The starting design was a nanobody of 119 residues, set against the strands and adjoining loops of a class IV aminotransferase from Haemophilus. No binding was measured: every structure and outcome described here was computed.

Target sequence: MSQFPVFETIAILDGIPQNLAFHQARMDNAIEKLFKQTSVFNLAEIIQVPERYQNGLVRCRIDYNQQDYHIIFSVYQKREIKSYQAVYFDTLDYIFKYSNRENFDLIKIEKDEAIIIQNGKVTDCRVGNLLFLKNNIWYSPKDYLLKGTQLSYLLSQNKIKLVEIKIEDLHQYEKIMMINAMNPFDESRAISTQHITL

Starting nanobody, numbered sequentially like the target: EVQLLESGGGLVQPGGSLRLSCAASGRINGIFTMAWFRQAPGKERELVSEINSEGNTYYADSVKGRFTISRDNSKNTLYLQMNSLKPEDTAVYYCNALLQVNRINVDYWGQGTLVTVSS

The predicted pose of the binder on its target:
Amino acid sequence: MSQFPVFETIAILDGIPQNLAFHQARMDNAIEKLFKQTSVFNLAEIIQVPERYQNGLVRCRIDYNQQDYHIIFSVYQKREIKSYQAVYFDTLDYIFKYSNRENFDLIKIEKDEAIIIQNGKVTDCRVGNLLFLKNNIWYSPKDYLLKGTQLSYLLSQNKIKLVEIKIEDLHQYEKIMMINAMNPFDESRAISTQHITL
Amino acid sequence: EVQLLESGGGLVQPGGSLRLSCAASGRINGIFTMAWFRQAPGKERELVSEINSEGNTYYADSVKGRFTISRDNSKNTLYLQMNSLKPEDTAVYYCNALLQVNRINVDYWGQGTLVTVSS
């Protein structure tokens, strides 16, 4: 059993943690719901970015429980996603950001990333939330598994709309984009839905 | 409290290969990233490659595809396999460990091992 059952992944851009308030809120909620305790951590105080990571994009991973945490920094190398593959997985449960990701390891795909389908509805990919473009409006599945911090940010800015997205309706959308803390909204990363394999 | 001992440096011809090793000892349980840096004469020390405790790796553009970093946790040893060496790779190579002590990030450095790429 992991000593730290949940984690956060926080982008450090040019030495500055991104979207810290959203990460703090998710951490506080996880501690309250999973451990039935008030959160005692202040991310602004515990994240001290090493001097070597003051430039560029750096991944900050914090594994935590109700009393303690462990922080890892690493230089982040972005990888392009050029294709998606739909995968049916009705029983997948990921409502907190659990450190145990064994259920995601069950997903076997030949494409770059999975689109997880539950009960005929689009949810998430393995590493984040999904955005879909239709008629100049970006939509995200309301049936997401985990409310990502980038998703929360975009909703707070009214830049996206939550909607039920059925698998049979995917090709009504023009483009798809994966988002997570390390890969924020950026239209240059969007690809045609023609690269989705059903 | 963390001791890093490099080995494997030497003189090699262009196109050749070397494997650097760094044995870590002491209070190593808090190490979350190990890295190789290098410093050529008259230049600032630069990051060559790093590997974190999750196994994620990073390579500087100048060495990508030619160098491979790895770590043997059973031996607490960091490796750098350097292939297709060029005169520009000539430098003192330093092993580095980054760890958290009492919630403060601390760097430990080895003494360095010289790599000379010359005909």
């Amino acid at each position: 059993m992991s000593q730290f059952p949940v984690f956060e992944t926080i982008a450090i851009l040019d030495g500055i943690p991104q979207n810290l308030a959203f990460h703090q809120a998710r951490m506080d909620n996880a501690i309250e719901k999973l451990f039935k305790q008030t959160s005692v951590f202040n991310l602004a105080e515990i994240i001290q970015v090493p001097e070597r990571y003051q430039n560029g994009l750096v991944r900050c991973r914090i594994d935590y429980n109700q009393q303690d945490y462990h922080i890892i920094f690493s230089v982040y190398q972005k990888r392009e996603i050029k294709s998606y593959q739909a995968v049916y997985f009705d029983t997948l449960d990921y409502i907190f950001k659990y450190s145990n990701r064994e259920n995601f390891d069950l997903i076997k795909i030949e494409k770059d990333e999975a689109i997880i389908i539950q009960n005929g509805k689009v949810t998430d990919c393995r590493v984040g939330n999904l955005l879909f473009l239709k008629n100049n409006i970006w939509y995200s599945p309301k049936d997401y598994l985990l409310k990502g911090t980038q998703l929360s940010y975009l909703l707070s800015q009214n830049k996206i709309k939550l909607v039920e997205i059925k698998i049979e309706d995917l090709h009504q959308y023009e483009k798809i984009m994966m988002i997570n803390a390390m890969n924020p909204f950026d239209e240059s990363r969007a690809i045609s839905t023609q690269h989705i394999t059903l | 409290e963390v001791q890093l001992l490099e080995s494997g440096g030497g003189l090699v011809q262009p196109g050749g290969s070397l494997r650097l090793s760094c044995a870590a000892s002491g209070r190593i349980n808090g190490i979350f990233t190990m890295a190789w840096f290098r410093q050529a004469p008259g230049k600032e020390r630069e990051l060559v490659s790093e590997i974190n405790s999750e196994g994620n790796t990073y390579y500087a553009d100048s060495v990508k595809g030619r160098f491979t970093i790895s770590r043997d946790n059973s031996k607490n040893t960091l490796y750098l396999q350097m292939n297709s060496l060029k005169p520009e790779d000539t430098a003192v190579y330093y092993c580095n460990a980054l760890l958290q002590v009492n919630r403060i990030n601390v760097d430990y450095w080895g003494q360095g091992t010289l790599v000379t790429v010359s005909s």

All three binding loops took part. In CDR1, Phe32 and Thr33 met the target strand at Ile72 and Phe73. In CDR2, Glu50 hydrogen-bonded to the target's Tyr53 and Val75 backbone, while Glu54 formed salt bridges with its Arg59 and Arg61. The target's Arg52 was held by Asn96 and Asp107 of CDR3 and by framework Phe37.

The first candidate combined Q100L and D107E in CDR3. Gln100 had only grazed the target's Ile71, whereas Asp107 had formed a salt bridge with Arg52. The modelled interface deteriorated, and no reliable pose emerged. Glutamate keeps the charge but reaches farther, which may have upset the pairing, though the leucine could equally have been responsible.

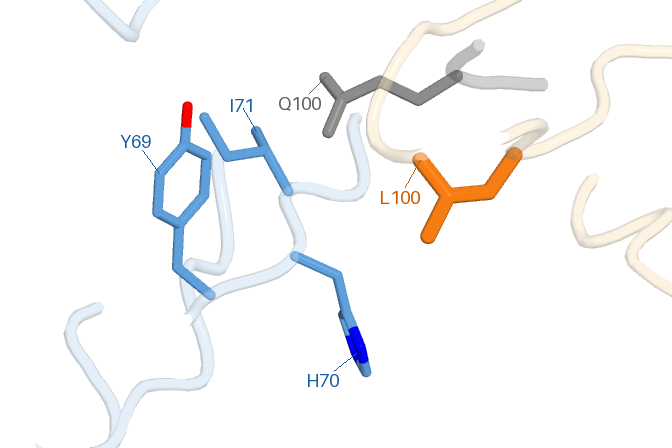
Q100L beside target Tyr69, His70 and Ile71, with the old side chain gray, the new one orange and target residues blue. Only one of the repeated predictions is pictured each time, with dashes for its possible hydrogen bonds; some don't hold up in repeat predictions, and the text doesn't count them.

T33W and L98Y came next. Thr33 had hydrogen-bonded to the target's Phe73 backbone, and Leu98 had rested against Tyr53. The calculation disfavored the pair and could not place the nanobody with confidence. Both mutations added bulk, so crowding was a plausible cause.

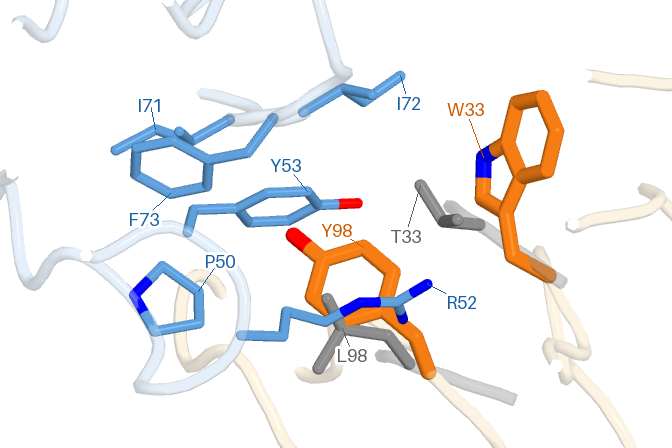
L98Y and T33W near target Arg52, Tyr53, Ile72 and Phe73.

N105K replaced a CDR3 asparagine that touched the target's Pro50 and hydrogen-bonded to the Gln48 backbone. This mutation was disfavored, leaving the pose uncertain. A long, positively charged side chain may have been ill suited to the largely nonpolar surface around Pro50.

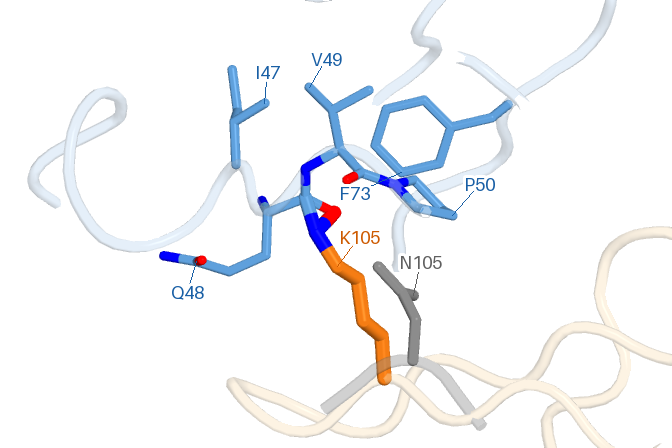
N105K with target Gln48, Pro50 and Phe73.

Q100L was then paired with T57V in CDR2. Thr57 and Gln100 had merely brushed the target's Gln77 and Ile71, respectively. Again the modelled interface deteriorated, with no dependable pose. Such faint contacts did not explain the result; suspicion fell on the recurring leucine, but it was never tested alone.

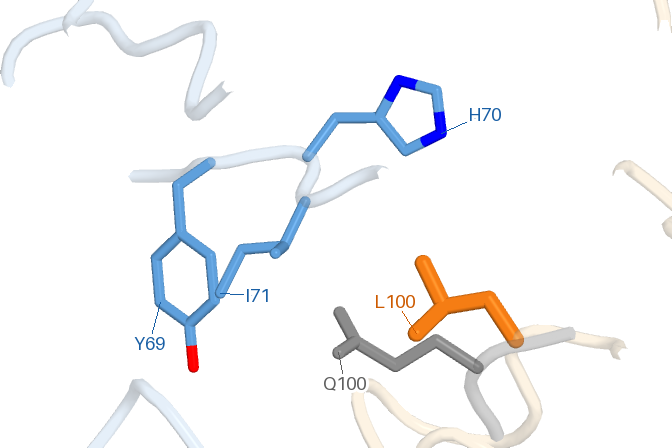
Q100L alongside target Tyr69, His70 and Ile71.

F32Y added a hydroxyl to the CDR1 ring lying against the target's Ile72 and Phe73. The modelled interface improved, and this candidate became the running best. Tyr32 kept the Ile72 contact and hydrogen-bonded to the Phe73 backbone, while Gln100 gained hydrogen bonds to His70 and the Ile71 backbone. Closer polar pairing along the strand apparently outweighed the loss of the Glu54 salt bridges and of the bond from Asn105 to Gln48.

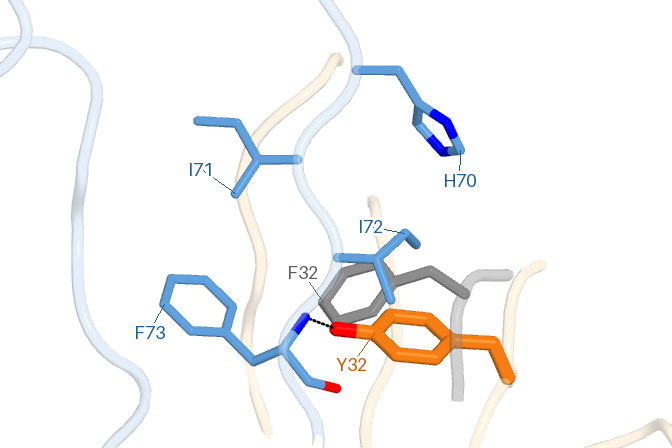
F32Y beside target His70, Ile71, Ile72 and Phe73.

On this background came A35E and Y58M. Ala35 had scarcely reached the target's Arg52, while Tyr58 in CDR2 had covered Val75 and Gln77. The pair was strongly disfavored by the calculation, and no trustworthy pose was found. Methionine lacks the flat face of a ring, and glutamate may have brought charge into a cramped space; either could have done the damage.

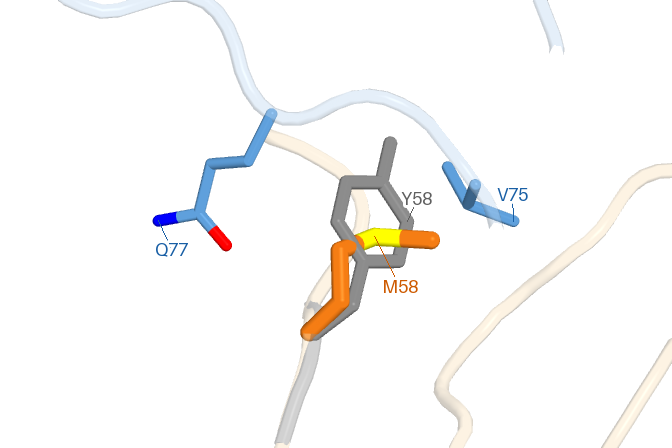
Y58M near target Val75 and Gln77, with the variant laid onto the earlier design's pose.

N105H changed an asparagine that now leaned on the target's Pro50 and Phe73. The modelled interface was essentially no better or worse, and the running best stayed. His105 contacted Ile71 and Phe73 and hydrogen-bonded to the Ile71 backbone, but Tyr32 lost its hold on the strand and Glu50 its bond to Val75. Gains and losses seemed to cancel.

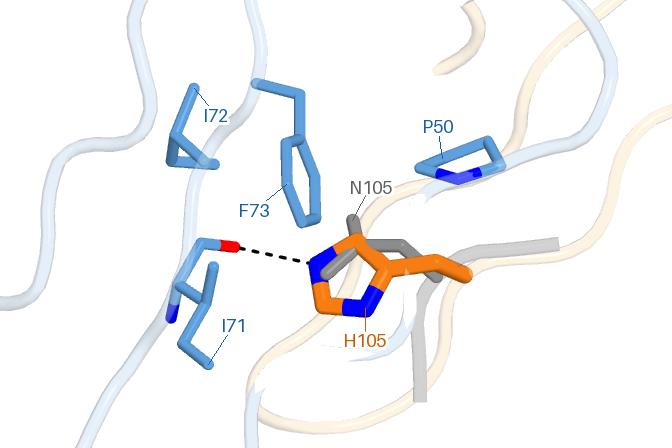
N105H among target Pro50, Ile71, Ile72 and Phe73.

Another candidate joined S53W to Q100E. Ser53 in CDR2 had no lasting partner, and Gln100 had bonded to the target's His70 and Ile71 backbone. The calculation disfavored the combination. Trp53 reached Arg59 and Ile72, and Glu100 retained His70, but the backbone bonds from positions 100 and 32 disappeared. Unlike glutamine, charged glutamate has no side-chain hydrogen to donate, which may explain the first loss, though the tryptophan's share was unknown.

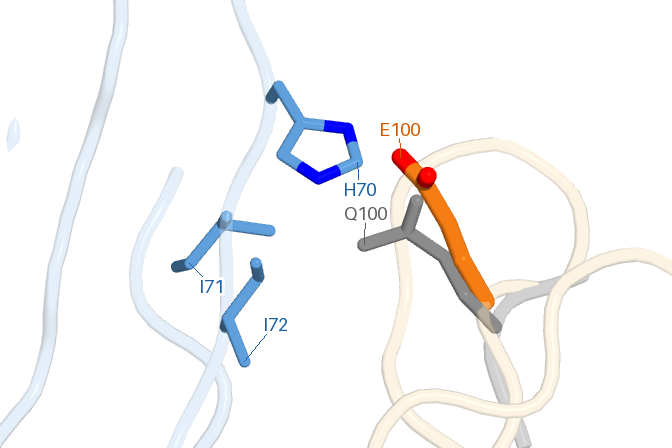
Q100E next to target His70, Ile71 and Ile72.

Y58S and D107W followed. Tyr58 had lain over the target's Val75 and Gln77; Asp107, in the running best, sat against Arg52 and bonded to its backbone, close to the like-charged Glu51. The modelled interface deteriorated sharply, yielding no credible pose. Any relief of repulsion was probably outweighed by losing the ring at 58, exchanging a small acid for a bulky ring at 107, or both.

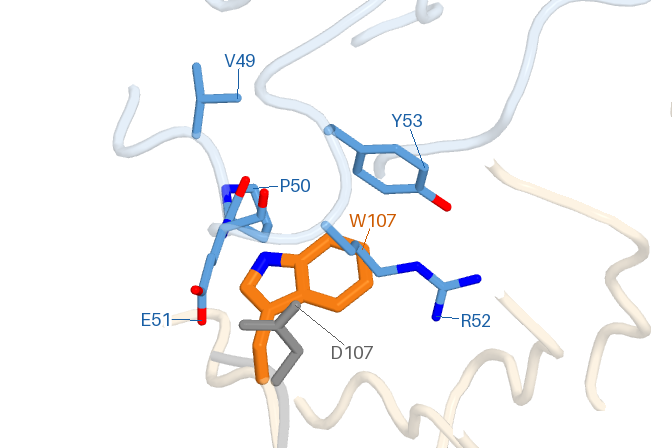
D107W near target Pro50, Glu51, Arg52 and Tyr53, with the variant laid onto the earlier design's pose.

N96D and N105F altered two CDR3 asparagines, the former hydrogen-bonded to the target's Arg52 and the latter touching Pro50 and Phe73. This candidate was disfavored. Both Asp96 and Asp107 made salt bridges with Arg52, and Phe105 added contact with Ile71, yet Gln100 lost its hydrogen bonds and Leu98 left Pro50. The local gains may have come at the expense of the rest of the loop.

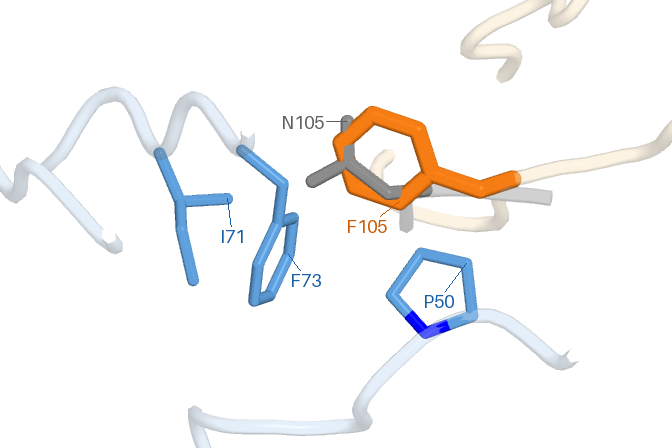
N105F with target Pro50, Ile71 and Phe73.

Y58W was combined with N102G. Tyr58 had rested on the target's Val75 and Gln77, while Asn102 in CDR3 had no regular contact. The calculation favored the pair, and both mutations entered the running best. Trp58 covered the same residues and added a hydrogen bond to Gln77. Gly102 stayed clear of the target, but neighboring Arg103 gained a bond to the Gln67 backbone. A broader ring, a more pliable loop or both could have accounted for the gain.

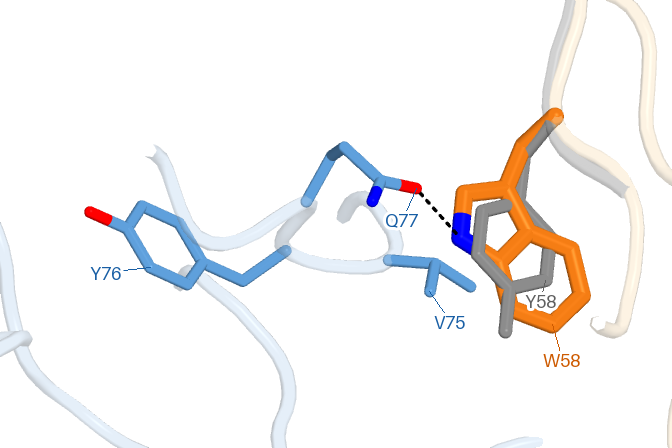
Y58W beside target Val75, Tyr76 and Gln77.

Then came N56D and Q100A. Asn56 in CDR2 had lacked a consistent partner, whereas Gln100 had bonded to the target's His70 and Ile71 backbone. The modelled interface improved, and both were carried forward in a new running best. Asp56 formed a salt bridge with Arg59, Ala100 still touched His70, and Ile31 of CDR1 settled against Asp63, His70 and Ile71. Tyr32 gave up its strand contacts and Trp58 its hydrogen bond. The added acid plausibly complemented the target's arginines, and alanine may have made room for Ile31, but their contributions could not be separated.

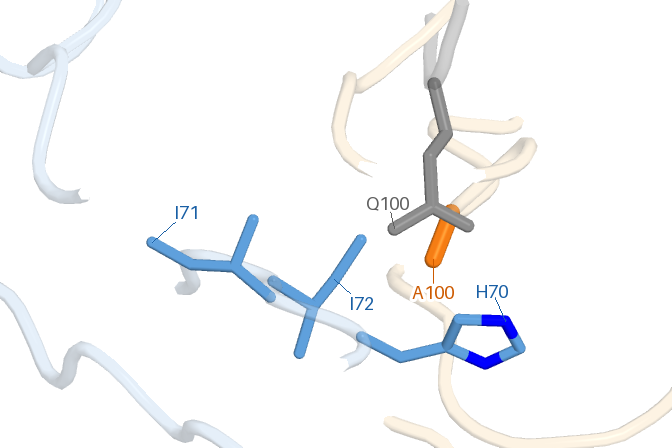
Q100A near target His70, Ile71 and Ile72.

D107H, made alone, replaced the aspartate that formed a salt bridge with the target's Arg52 in this design. It was heavily disfavored by the calculation. His107 made no sustained contact and the pose shifted, with Tyr32 taking the place of Ile31 at Asp63 and His70. Effects so far from the mutation suggested that the aspartate helped anchor the whole nanobody.

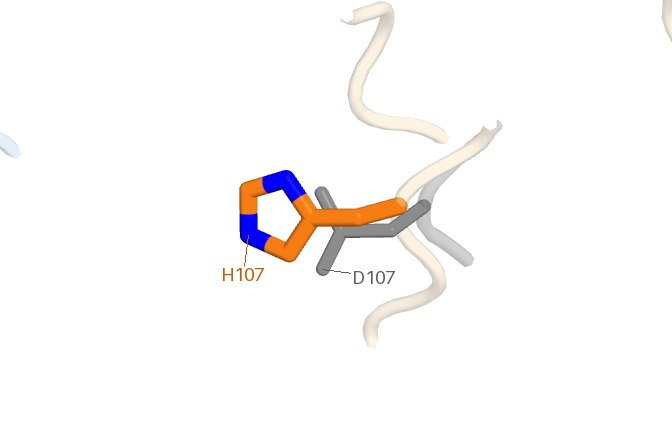
D107H, with the old binder laid onto the new pose and no target residue close enough to be drawn.

L98I was tried with D107V. Leu98 had touched the target's Tyr53 and Ile72, and Asp107 had paired with Arg52. The modelled interface deteriorated severely. Val107 found no partner, Ile98 traded Ile72 for Arg52, and Ile31 and Thr33 lost packing along the strand. The missing salt bridge was a likely contributor, as with histidine.

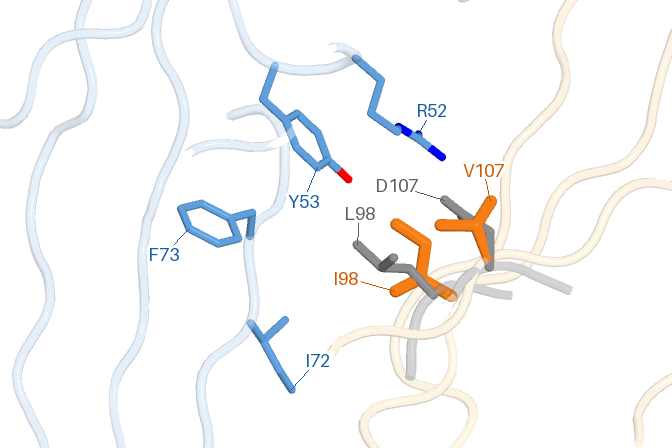
L98I and D107V with target Arg52, Tyr53, Ile72 and Phe73.

S53W and L98I were also tested together, replacing a serine without a stable contact and the leucine spanning the target's Tyr53 and Ile72. The calculation disfavored this candidate. Trp53 spread over Arg59, Arg61 and the strand from Ile72 to Ser74, but Ile98 again left Ile72, and Ile31 and Thr33 lost some of their packing. The new ring may have displaced better contacts, or isoleucine, which branches nearer the backbone, may have fitted less well than leucine.

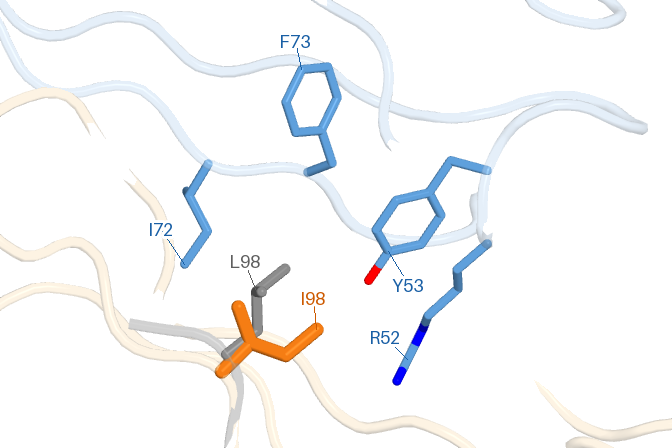
L98I beside target Arg52, Tyr53, Ile72 and Phe73.

The best design overall carried F32Y, N56D, Y58W, Q100A and N102G. The calculation favored it by a wide margin over the start and placed its interface with confidence.

Final sequence: EVQLLESGGGLVQPGGSLRLSCAASGRINGIYTMAWFRQAPGKERELVSEINSEGDTWYADSVKGRFTISRDNSKNTLYLQMNSLKPEDTAVYYCNALLAVGRINVDYWGQGTLVTVSS

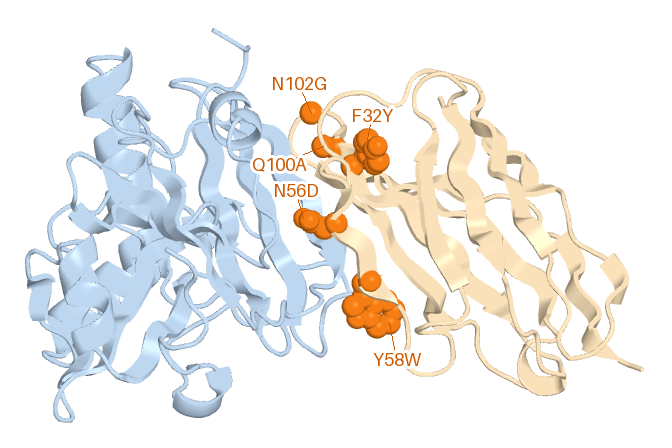
The whole final complex, with the target pale blue, the binder pale orange and the side chains that differ from the start as orange spheres.

For this target, the predictions favor a binder that meets its arginines with acids: Asp107 at the target's Arg52, supported by Asn96 and Phe37, and Glu54 and Asp56 at Arg59 and Arg61. Along the strand from His70 to Val75, they favor modest nonpolar side chains at binder positions 31, 98 and 100, with Thr33, Glu50 and Asn105 bonding to the target's backbone; histidine was tolerated at 105. They also favor an aromatic ring at 58 over the target's Val75 and Gln77, and the best design set Arg103 against the target's Asp68. Tyrosine was favored at 32, although its direct contacts did not persist.

The clearest mutations to avoid are histidine at 107 and lysine at 105, each disfavored on its own. On the weaker evidence of paired mutations, the predictions also discourage other replacements of Asp107 or Leu98, tryptophan at 33 or 53, leucine or glutamate at 100, and loss of the ring at 58. They favor added contacts only where the rest of the interface stays well seated.